Researcher: The target is 8-oxo-dGTP diphosphatase from Vibrio, possibly one domain of it: MKHLSMAVVIRDGKVLIQERHRNTQGMIMEFPGGEVGSNESGTDAAIRELHEETHLSGLSHVATYSDINEYGGRIYYVVLHAGESAQPVAHSEERQQTFHWMTAEEIPTHDFYKADVNFIQQHLNKHLCRELKELA

The starting design is an 84-residue minibinder: QERERFRELARRYRRRLEEAGASEEEAVAGFHEAMFFYDQSQGNFKLLYERLEAAANREEDPALKAVAREFVEETRRAMEEAQQ

Predicted starting complex, target first:
């Protein structure tokens, strides 16, 4: 049974979305992430995968959520806050990855997997709320 | 530091589940769940204990349930000591 963990990276009211293009599938939108190892938590896995995919590190952990993935295992959504200067760096051009910082309104939910859509609809908006940022 | 201490307890919990008859997959799931409850609690240790205890109560295998209940008590003891 495969368990997955996704990094939900928030910077300045926007969330980091990874865009991938496939010749036969078109555009796929997703959070950075991957499989959870047997000796790490879902939270740790998201942080590790984020660093591997984008070189981002040192972000502040805000919350971890869980749901059921398409394989019947667990999927974690790990909310992390990034500083204003955080810039993702693609691991390889061969992966055909593009990173976007999106507002809630910009998110094309029909291009995401079902569990991701559930997370976006139930939890993401409260982490993108300007009220959290106005304390600064 | 408290999280790392909890991780050590959770790794021991995983080993004890296997020793009591859990499959590797079941023991790993127990470890993942424990760490999730810790992270979900965000320093609210009463919530952590409640969630761990509820999971232990739902366990139907007596040997595994005993291990889970011991883990709850070990966690409570460790976190209370850290607060002193």
């Amino acid at each position: 049974m495969k368990h997955l963990s996704m990094a939900v990276v928030i910077r300045d009211g926007k969330v980091l979305i990874q865009e991938r293009h496939r010749n036969t599938q078109g555009m796929i939108m997703e959070f950075p992430g991957g499989e959870v190892g047997s000796n790490e938590s879902g939270t740790d896995a998201a942080i590790r995968e984020l660093h591997e995919e984008t070189h981002l590190s040192g972000l502040s952990h805000v919350a971890t959520y869980s749901d059921i993935n398409e394989y019947g295992g667990r999927i974690y959504y790990v909310v992390l806050h990034a500083g204003e200067s955080a810039q993702p760096v693609a691991h390889s051009e061969e992966r055909q990855q593009t990173f976007h910082w999106m507002t809630a309104e910009e998110i094309p939910t029909h291009d995401f997997y079902k569990a991701d859509v559930n997370f976006i609809q139930q939890h993401l908006n409260k982490h993108l709320c300007r009220e959290l940022k106005e304390l600064a | 530091q408290e999280r790392e201490r909890f991780r050590e307890l959770a790794r021991r919990y995983r080993r004890r589940l296997e020793e009591a008859g859990a499959s590797e997959e079941e023991a790993v799931a127990g470890f993942h769940e424990a760490m999730f409850f810790y992270d979900q609690s965000q320093g609210n240790f009463k919530l952590l204990y409640e969630r761990l205890e509820a999971a232990a109560n739902r366990e139907e295998d007596p040997a595994l349930k005993a291990v889970a209940r011991e883990f709850v008590e070990e966690t409570r003891r460790a976190m209370e000591e850290a607060q002193q």

How does it sit?

Modeller: The structures and binding effects here are all computed, not measured. Two binder helices meet the target's loop from Val36 to Ser41, the helical residues Thr43 and Asp44, and the neighbouring strands. The first helix offers Arg3, Arg7 and Arg14 to polar groups. The second packs through Val28, Phe31, His32, Met35 and Phe36, with hydrogen bonds from His32 and Asp39. Gln42, in the following loop, reaches a target strand.

Researcher: Take R11Q with Q42A. Binder Arg11 grazes target Asn39, and Gln42 hydrogen-bonds to the backbone of target Val62. What happens?

Modeller: Computed binding goes down, so the start remains the working design. Gln11 still grazes Asn39, while Ala42 has no steady contact. The missing hydrogen bond may matter, but the two mutations can't be separated.

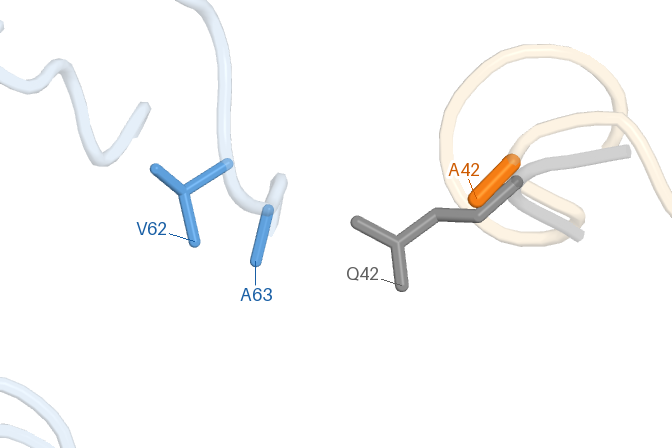
Q42A near target Val62 and Ala63, with the old side chain gray, the new one orange and target residues blue. Here and below, any dashes link polar atoms that lie close in one sampled model; the description keeps to bonds found in a majority of the models.

Researcher: What about R7E, in the first helix? Arg7 forms a salt bridge with target Asp44.

Modeller: That is a predicted gain, and the mutant becomes the working design. Glu7 puts a negative charge near the negative Asp44, which would normally be unfavorable. The contacts don't explain the gain, though the salt bridge seems dispensable.

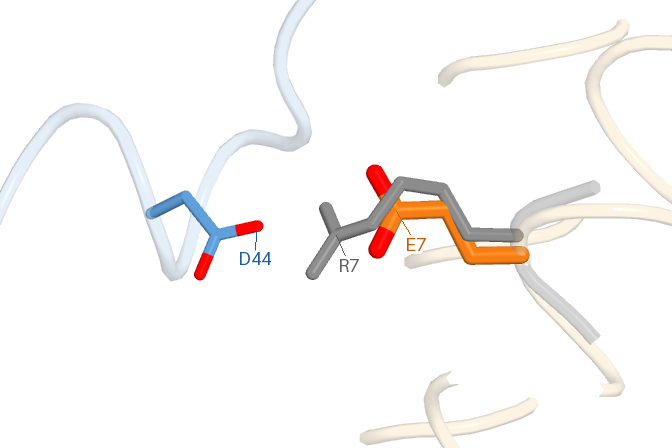
R7E beside target Asp44.

Researcher: And R3P? Arg3 also pairs with target Asp44, and it hydrogen-bonds to target Ser41.

Modeller: Predicted binding is far weaker, with no reliable placement for the binder. Proline can supply neither side-chain interaction, which probably accounts for the loss.

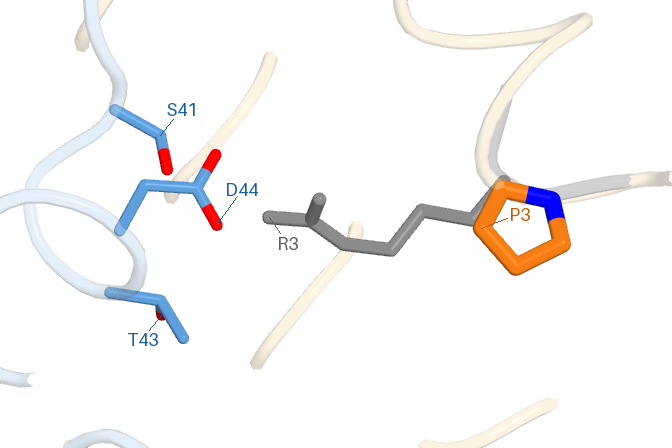
R3P overlaid on the earlier pose, with target Ser41, Thr43 and Asp44.

Researcher: In the second helix, His32 rests against target Val36 and hydrogen-bonds to the backbone of Gly37 and Glu40. How does H32E fare?

Modeller: It brings a large predicted loss and an uncertain pose. Glutamate has no ring to pack with and normally can't donate a hydrogen bond, so it likely fits this loop poorly.

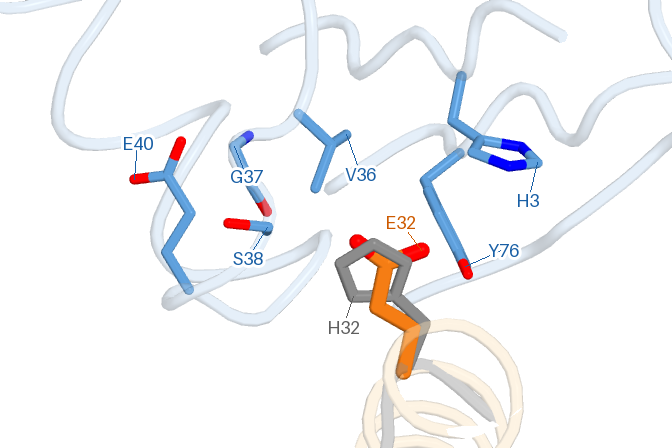
H32E overlaid on the earlier pose, with target Val36, Gly37 and Glu40.

Researcher: Consider R14K with V28A. Arg14 hydrogen-bonds to target Asn39 and the backbone of Ser38, while Val28 packs against that serine.

Modeller: Predicted binding is weaker, and neither mutation is kept. Lys14 holds Asn39 but misses the Ser38 backbone, and the smaller Ala28 still touches Ser38. The grip on that residue may be looser, though this pair alone can't show which mutation is responsible.

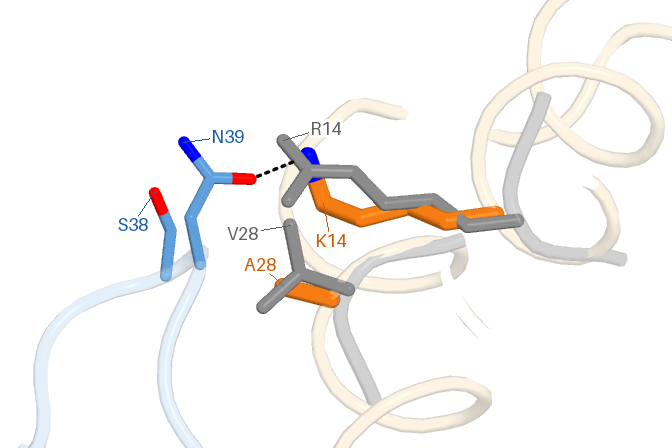
R14K and V28A beside target Ser38 and Asn39.

Researcher: What does R3K do to the position that links target Ser41 and Asp44?

Modeller: Computed binding goes down sharply, and no dependable pose emerges. Lysine keeps the positive charge, so charge alone seems insufficient. Arginine's longer reach and forked guanidinium group may let it engage both partners at once.

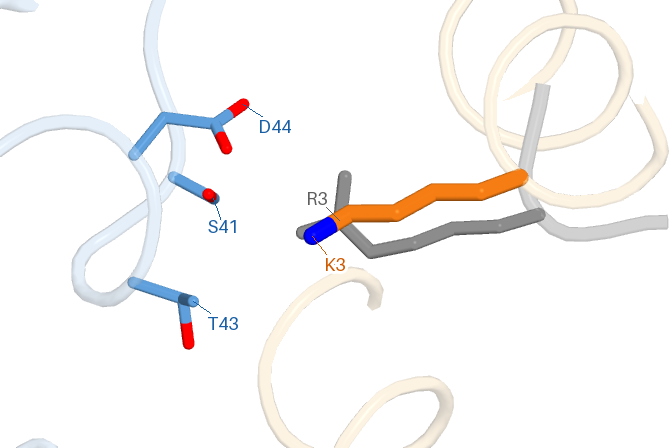
R3K with target Ser41, Thr43 and Asp44.

Researcher: And R14I, replacing the arginine that bonds to target Ser38 and Asn39?

Modeller: The predicted loss is large, with the binder's position left in doubt. Isoleucine is short, branched and nonpolar, and presumably leaves those polar groups without a partner.

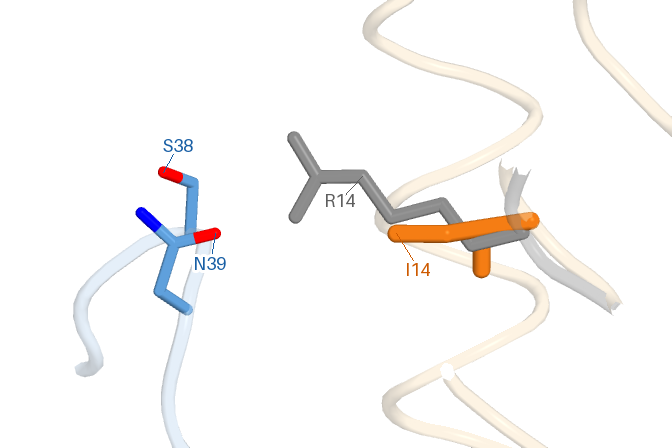
R14I overlaid on the earlier pose, with target Ser38 and Asn39.

Researcher: In the working design, binder Asp39 hydrogen-bonds to target Thr43 and lies against it and His61. What comes of D39L?

Modeller: Much weaker predicted binding, without a trustworthy pose. Leucine is similar in shape but can't accept a hydrogen bond, which suggests that this site needs polarity as well as fit.

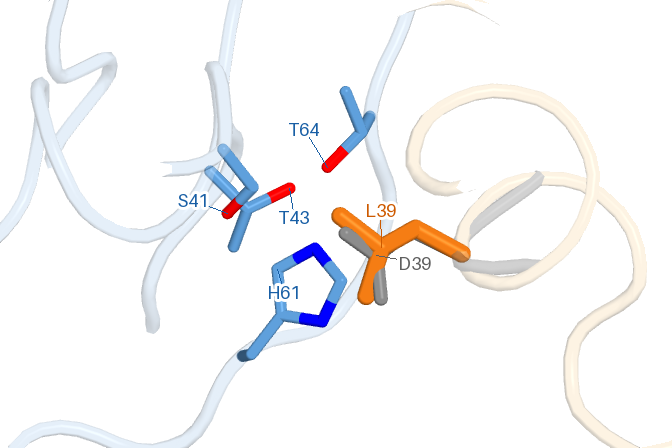
D39L overlaid on the earlier pose, with target Thr43 and His61.

Researcher: Suppose R3T comes with F36L. Arg3 holds target Ser41 and Asp44, and Phe36 lies on target Thr64, Tyr65, Ser66 and Tyr76.

Modeller: Computed binding goes down a long way, and the pose is unresolved. Threonine lacks arginine's reach and charge, while leucine offers the strands less flat surface. Since other Arg3 replacements cause large predicted losses alone, the cost of F36L is unknown.

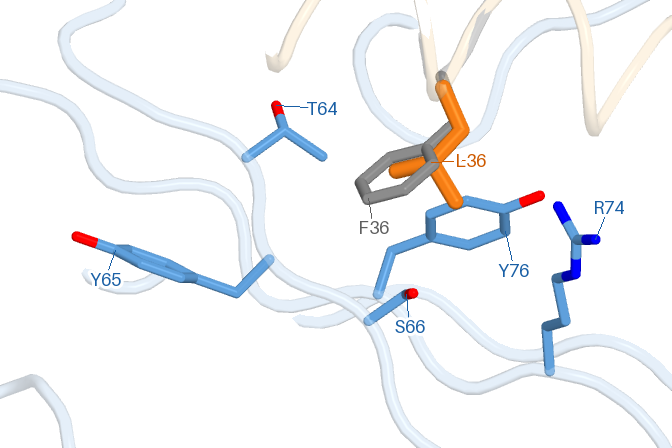
F36L with target Thr64, Tyr65, Ser66 and Tyr76.

Researcher: What about V28Y, where valine packs against target Ser38?

Modeller: That gives a large predicted loss and no convincing arrangement of the two proteins. The helix lies close to the target loop here, and tyrosine is probably too bulky.

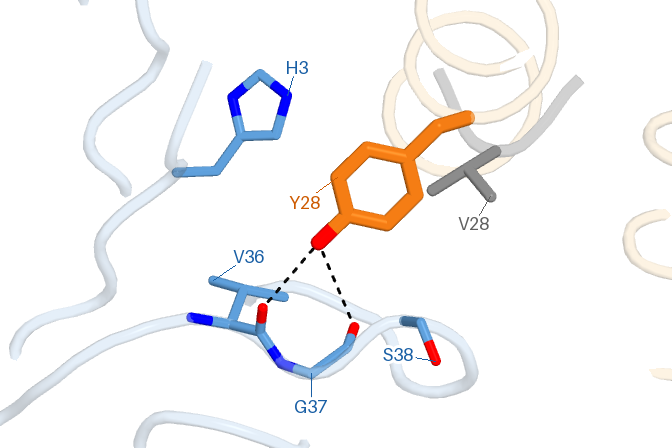
V28Y with target Val36, Gly37 and Ser38.

Researcher: How does R14K do alone, at the arginine bonded to target Ser38 and Asn39?

Modeller: Predicted binding is stronger, so Lys14 joins Glu7 in the working design. It keeps the hydrogen bonds to both Asn39 and the Ser38 backbone. A slimmer donor may fit more easily, though the contacts show no clear advantage. The comparison also points to V28A as the costly mutation in the earlier pair.

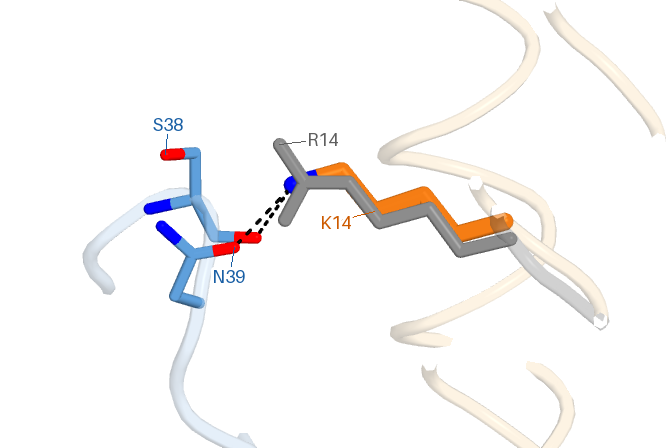
R14K beside target Ser38 and Asn39.

Researcher: And Q42V, at the loop glutamine that bonds to the backbone of target Val62?

Modeller: Computed binding is essentially unchanged, and Gln42 stays. Valine only brushes Val62, so that hydrogen bond appears optional. This weakens the case for blaming it in the R11Q and Q42A mutant.

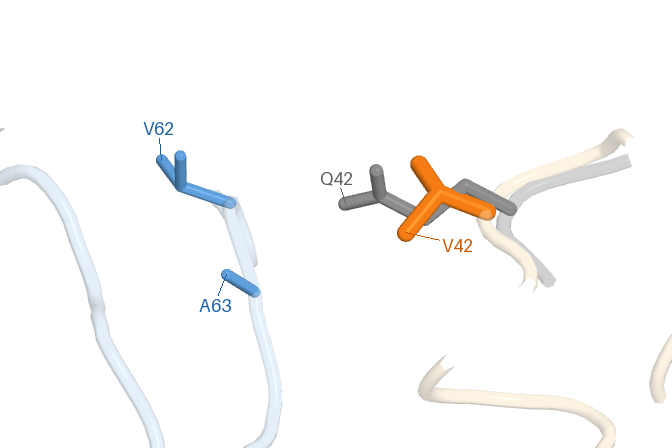
Q42V near target Val62 and Ala63.

Researcher: Lys14 now supplies the bonds to target Ser38 and Asn39. What does K14Y do?

Modeller: Predicted binding is much weaker, and the binder has no assured position. Tyrosine can donate a hydrogen bond, but from a rigid, uncharged ring. The site seems to prefer a flexible, positively charged donor.

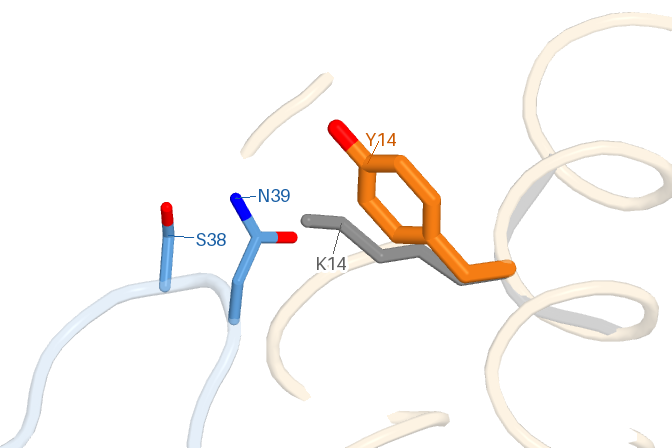
K14Y overlaid on the earlier pose, with target Ser38 and Asn39.

Researcher: Met35, in the second helix, packs against target Ser41. What about M35R?

Modeller: Computed binding goes down steeply, leaving no credible pose. Target Glu40 and Asp44 are nearby, but a bulky charged group probably can't replace methionine's pliable, nonpolar packing. It might also crowd binder Arg3, which shares Ser41.

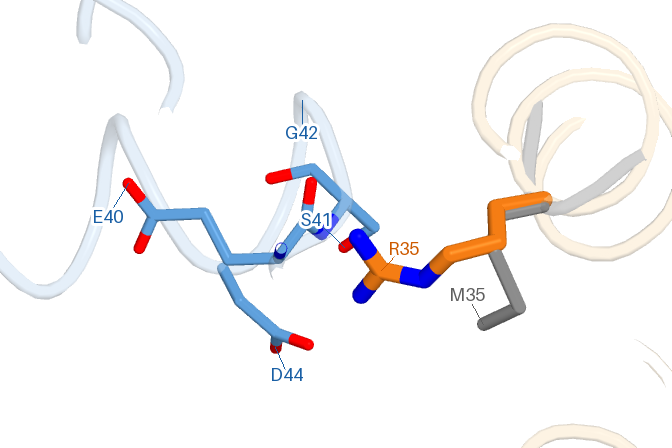
M35R overlaid on the earlier pose, with target Glu40, Ser41 and Asp44.

Researcher: Take Q1G with S41P. Neither the binder's Gln1 nor its own Ser41, in the second helix, touches the target steadily.

Modeller: The result is a predicted loss, so both are dropped. The new residues make no steady contact either, but their neighbours shift. Binder Asp39 gains packing with target His61 and a backbone-to-backbone hydrogen bond with Thr64, while Gln42 loses its bond to Val62. Proline may distort the end of the helix, although its effect isn't isolated.

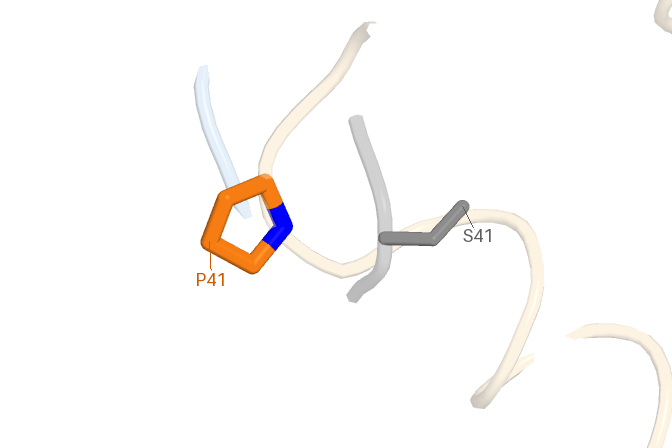
S41P with the old binder overlaid on the new pose, and no target residue close enough to draw.

Researcher: And R3L, in place of the arginine that holds target Ser41 and Asp44?

Modeller: A large predicted loss follows, with no firm pose. Leucine suits helices but offers neither charge nor hydrogen bonds. Together with proline and lysine, it suggests a specific need for arginine.

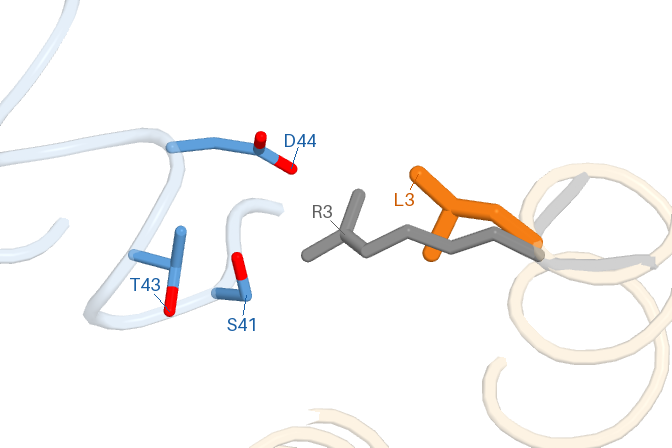
R3L overlaid on the earlier pose, with target Ser41, Thr43 and Asp44.

Researcher: What about E2P with E7M? Binder Glu2 has no steady contact, and Glu7 sits near the like charge of target Asp44.

Modeller: Computed binding goes up, and both enter the working design. Pro2 stays clear of the target, while Met7 lightly touches Asp44. Removing the repulsion could help, and proline is often comfortable at the start of a helix, but neither can take sole credit.

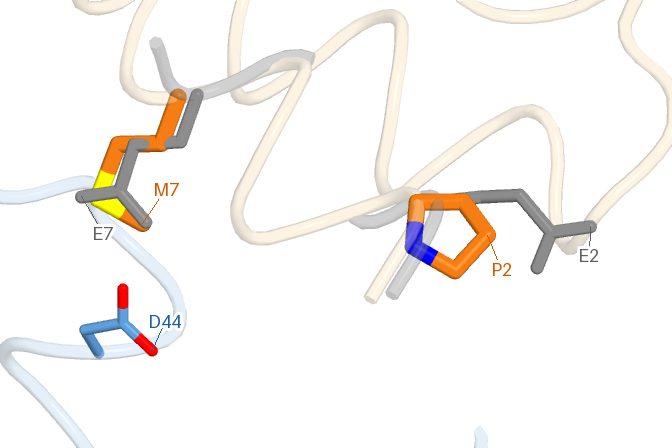
E7M and E2P, with target Asp44.

Researcher: Consider H32Y with Q42I. His32 engages target Val36, Gly37 and Glu40, and Gln42 bonds to target Val62.

Modeller: Predicted binding is weaker, so the working design stands. Tyr32 packs against target His3, Val36 and Arg74 and bonds to the backbone of Val36 and Gly37, but no longer Glu40. Ile42 skims target His61, Val62 and Ala63. Since valine is tolerated at 42, tyrosine is the likelier cause, though that is unproven.

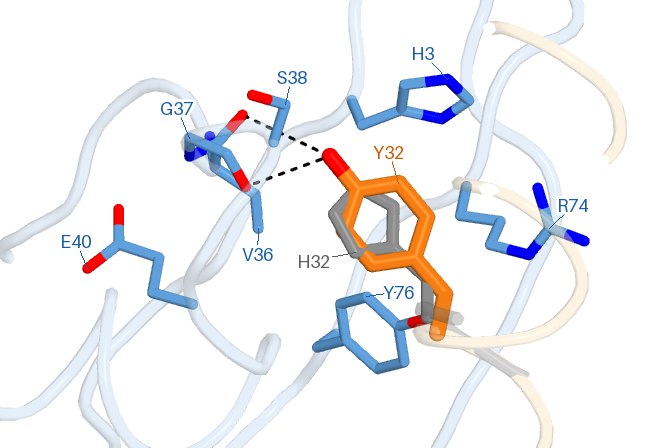
H32Y with target His3, Val36, Gly37, Glu40 and Arg74.

Researcher: And H32D, replacing the ring that sits on target Val36 and bonds to Gly37 and Glu40?

Modeller: The predicted loss is large, and the binder adopts a different pose. Asp32 lies against target Ser41, Gly42 and Tyr76, hydrogen-bonding to Thr43 and to the backbone of Gly42 and Thr43. Like glutamate, it seems unable to hold histidine's place, and new bonds elsewhere don't compensate.

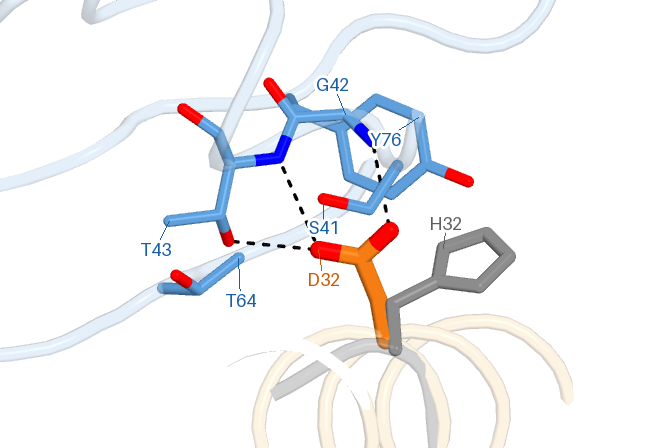
H32D with the old binder overlaid on the new pose, near target Ser41, Gly42, Thr43 and Tyr76.

Researcher: Which design comes out best overall?

Modeller: The one carrying E2P, R7M and R14K, with far stronger predicted binding than the start and a confidently modelled interface. Its unchanged Arg11 also hydrogen-bonds to the backbone of target Asn39. The sequence is: QPRERFMELARRYKRRLEEAGASEEEAVAGFHEAMFFYDQSQGNFKLLYERLEAAANREEDPALKAVAREFVEETRRAMEEAQQ

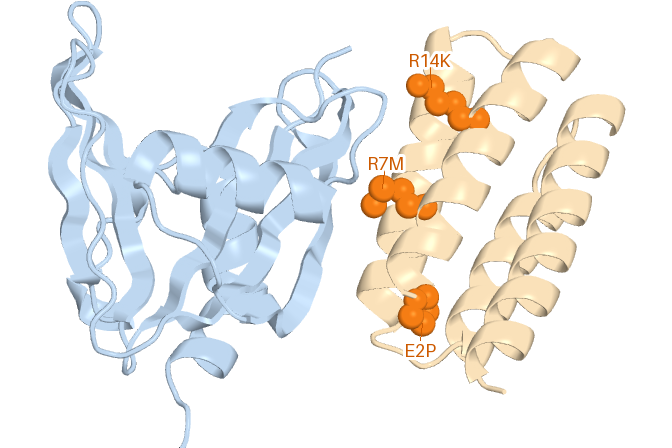
The final complex, with the target pale blue, the binder pale orange and side chains that differ from the start as orange spheres.

Researcher: What does this target want from a binder?

Modeller: The predictions favor precisely placed polar groups around close packing. They favor arginine at binder position 3 for target Ser41 and Asp44, lysine at 14 for Ser38 and Asn39, histidine at 32 for the loop backbone, and aspartate at 39 for Thr43. Between these, valine at 28 and methionine at 35 suit the loop. Phe31 and Phe36 also pack there and on the strands, though neither is tested alone.

Position 7 needs no salt bridge and does best as methionine, alongside Pro2, while position 42 accepts valine. The predictions argue against replacing Arg3, even with lysine, and against isoleucine or tyrosine at 14, acids at 32, arginine at 35 and leucine at 39. At 28, both alanine and tyrosine appear to be a poor fit.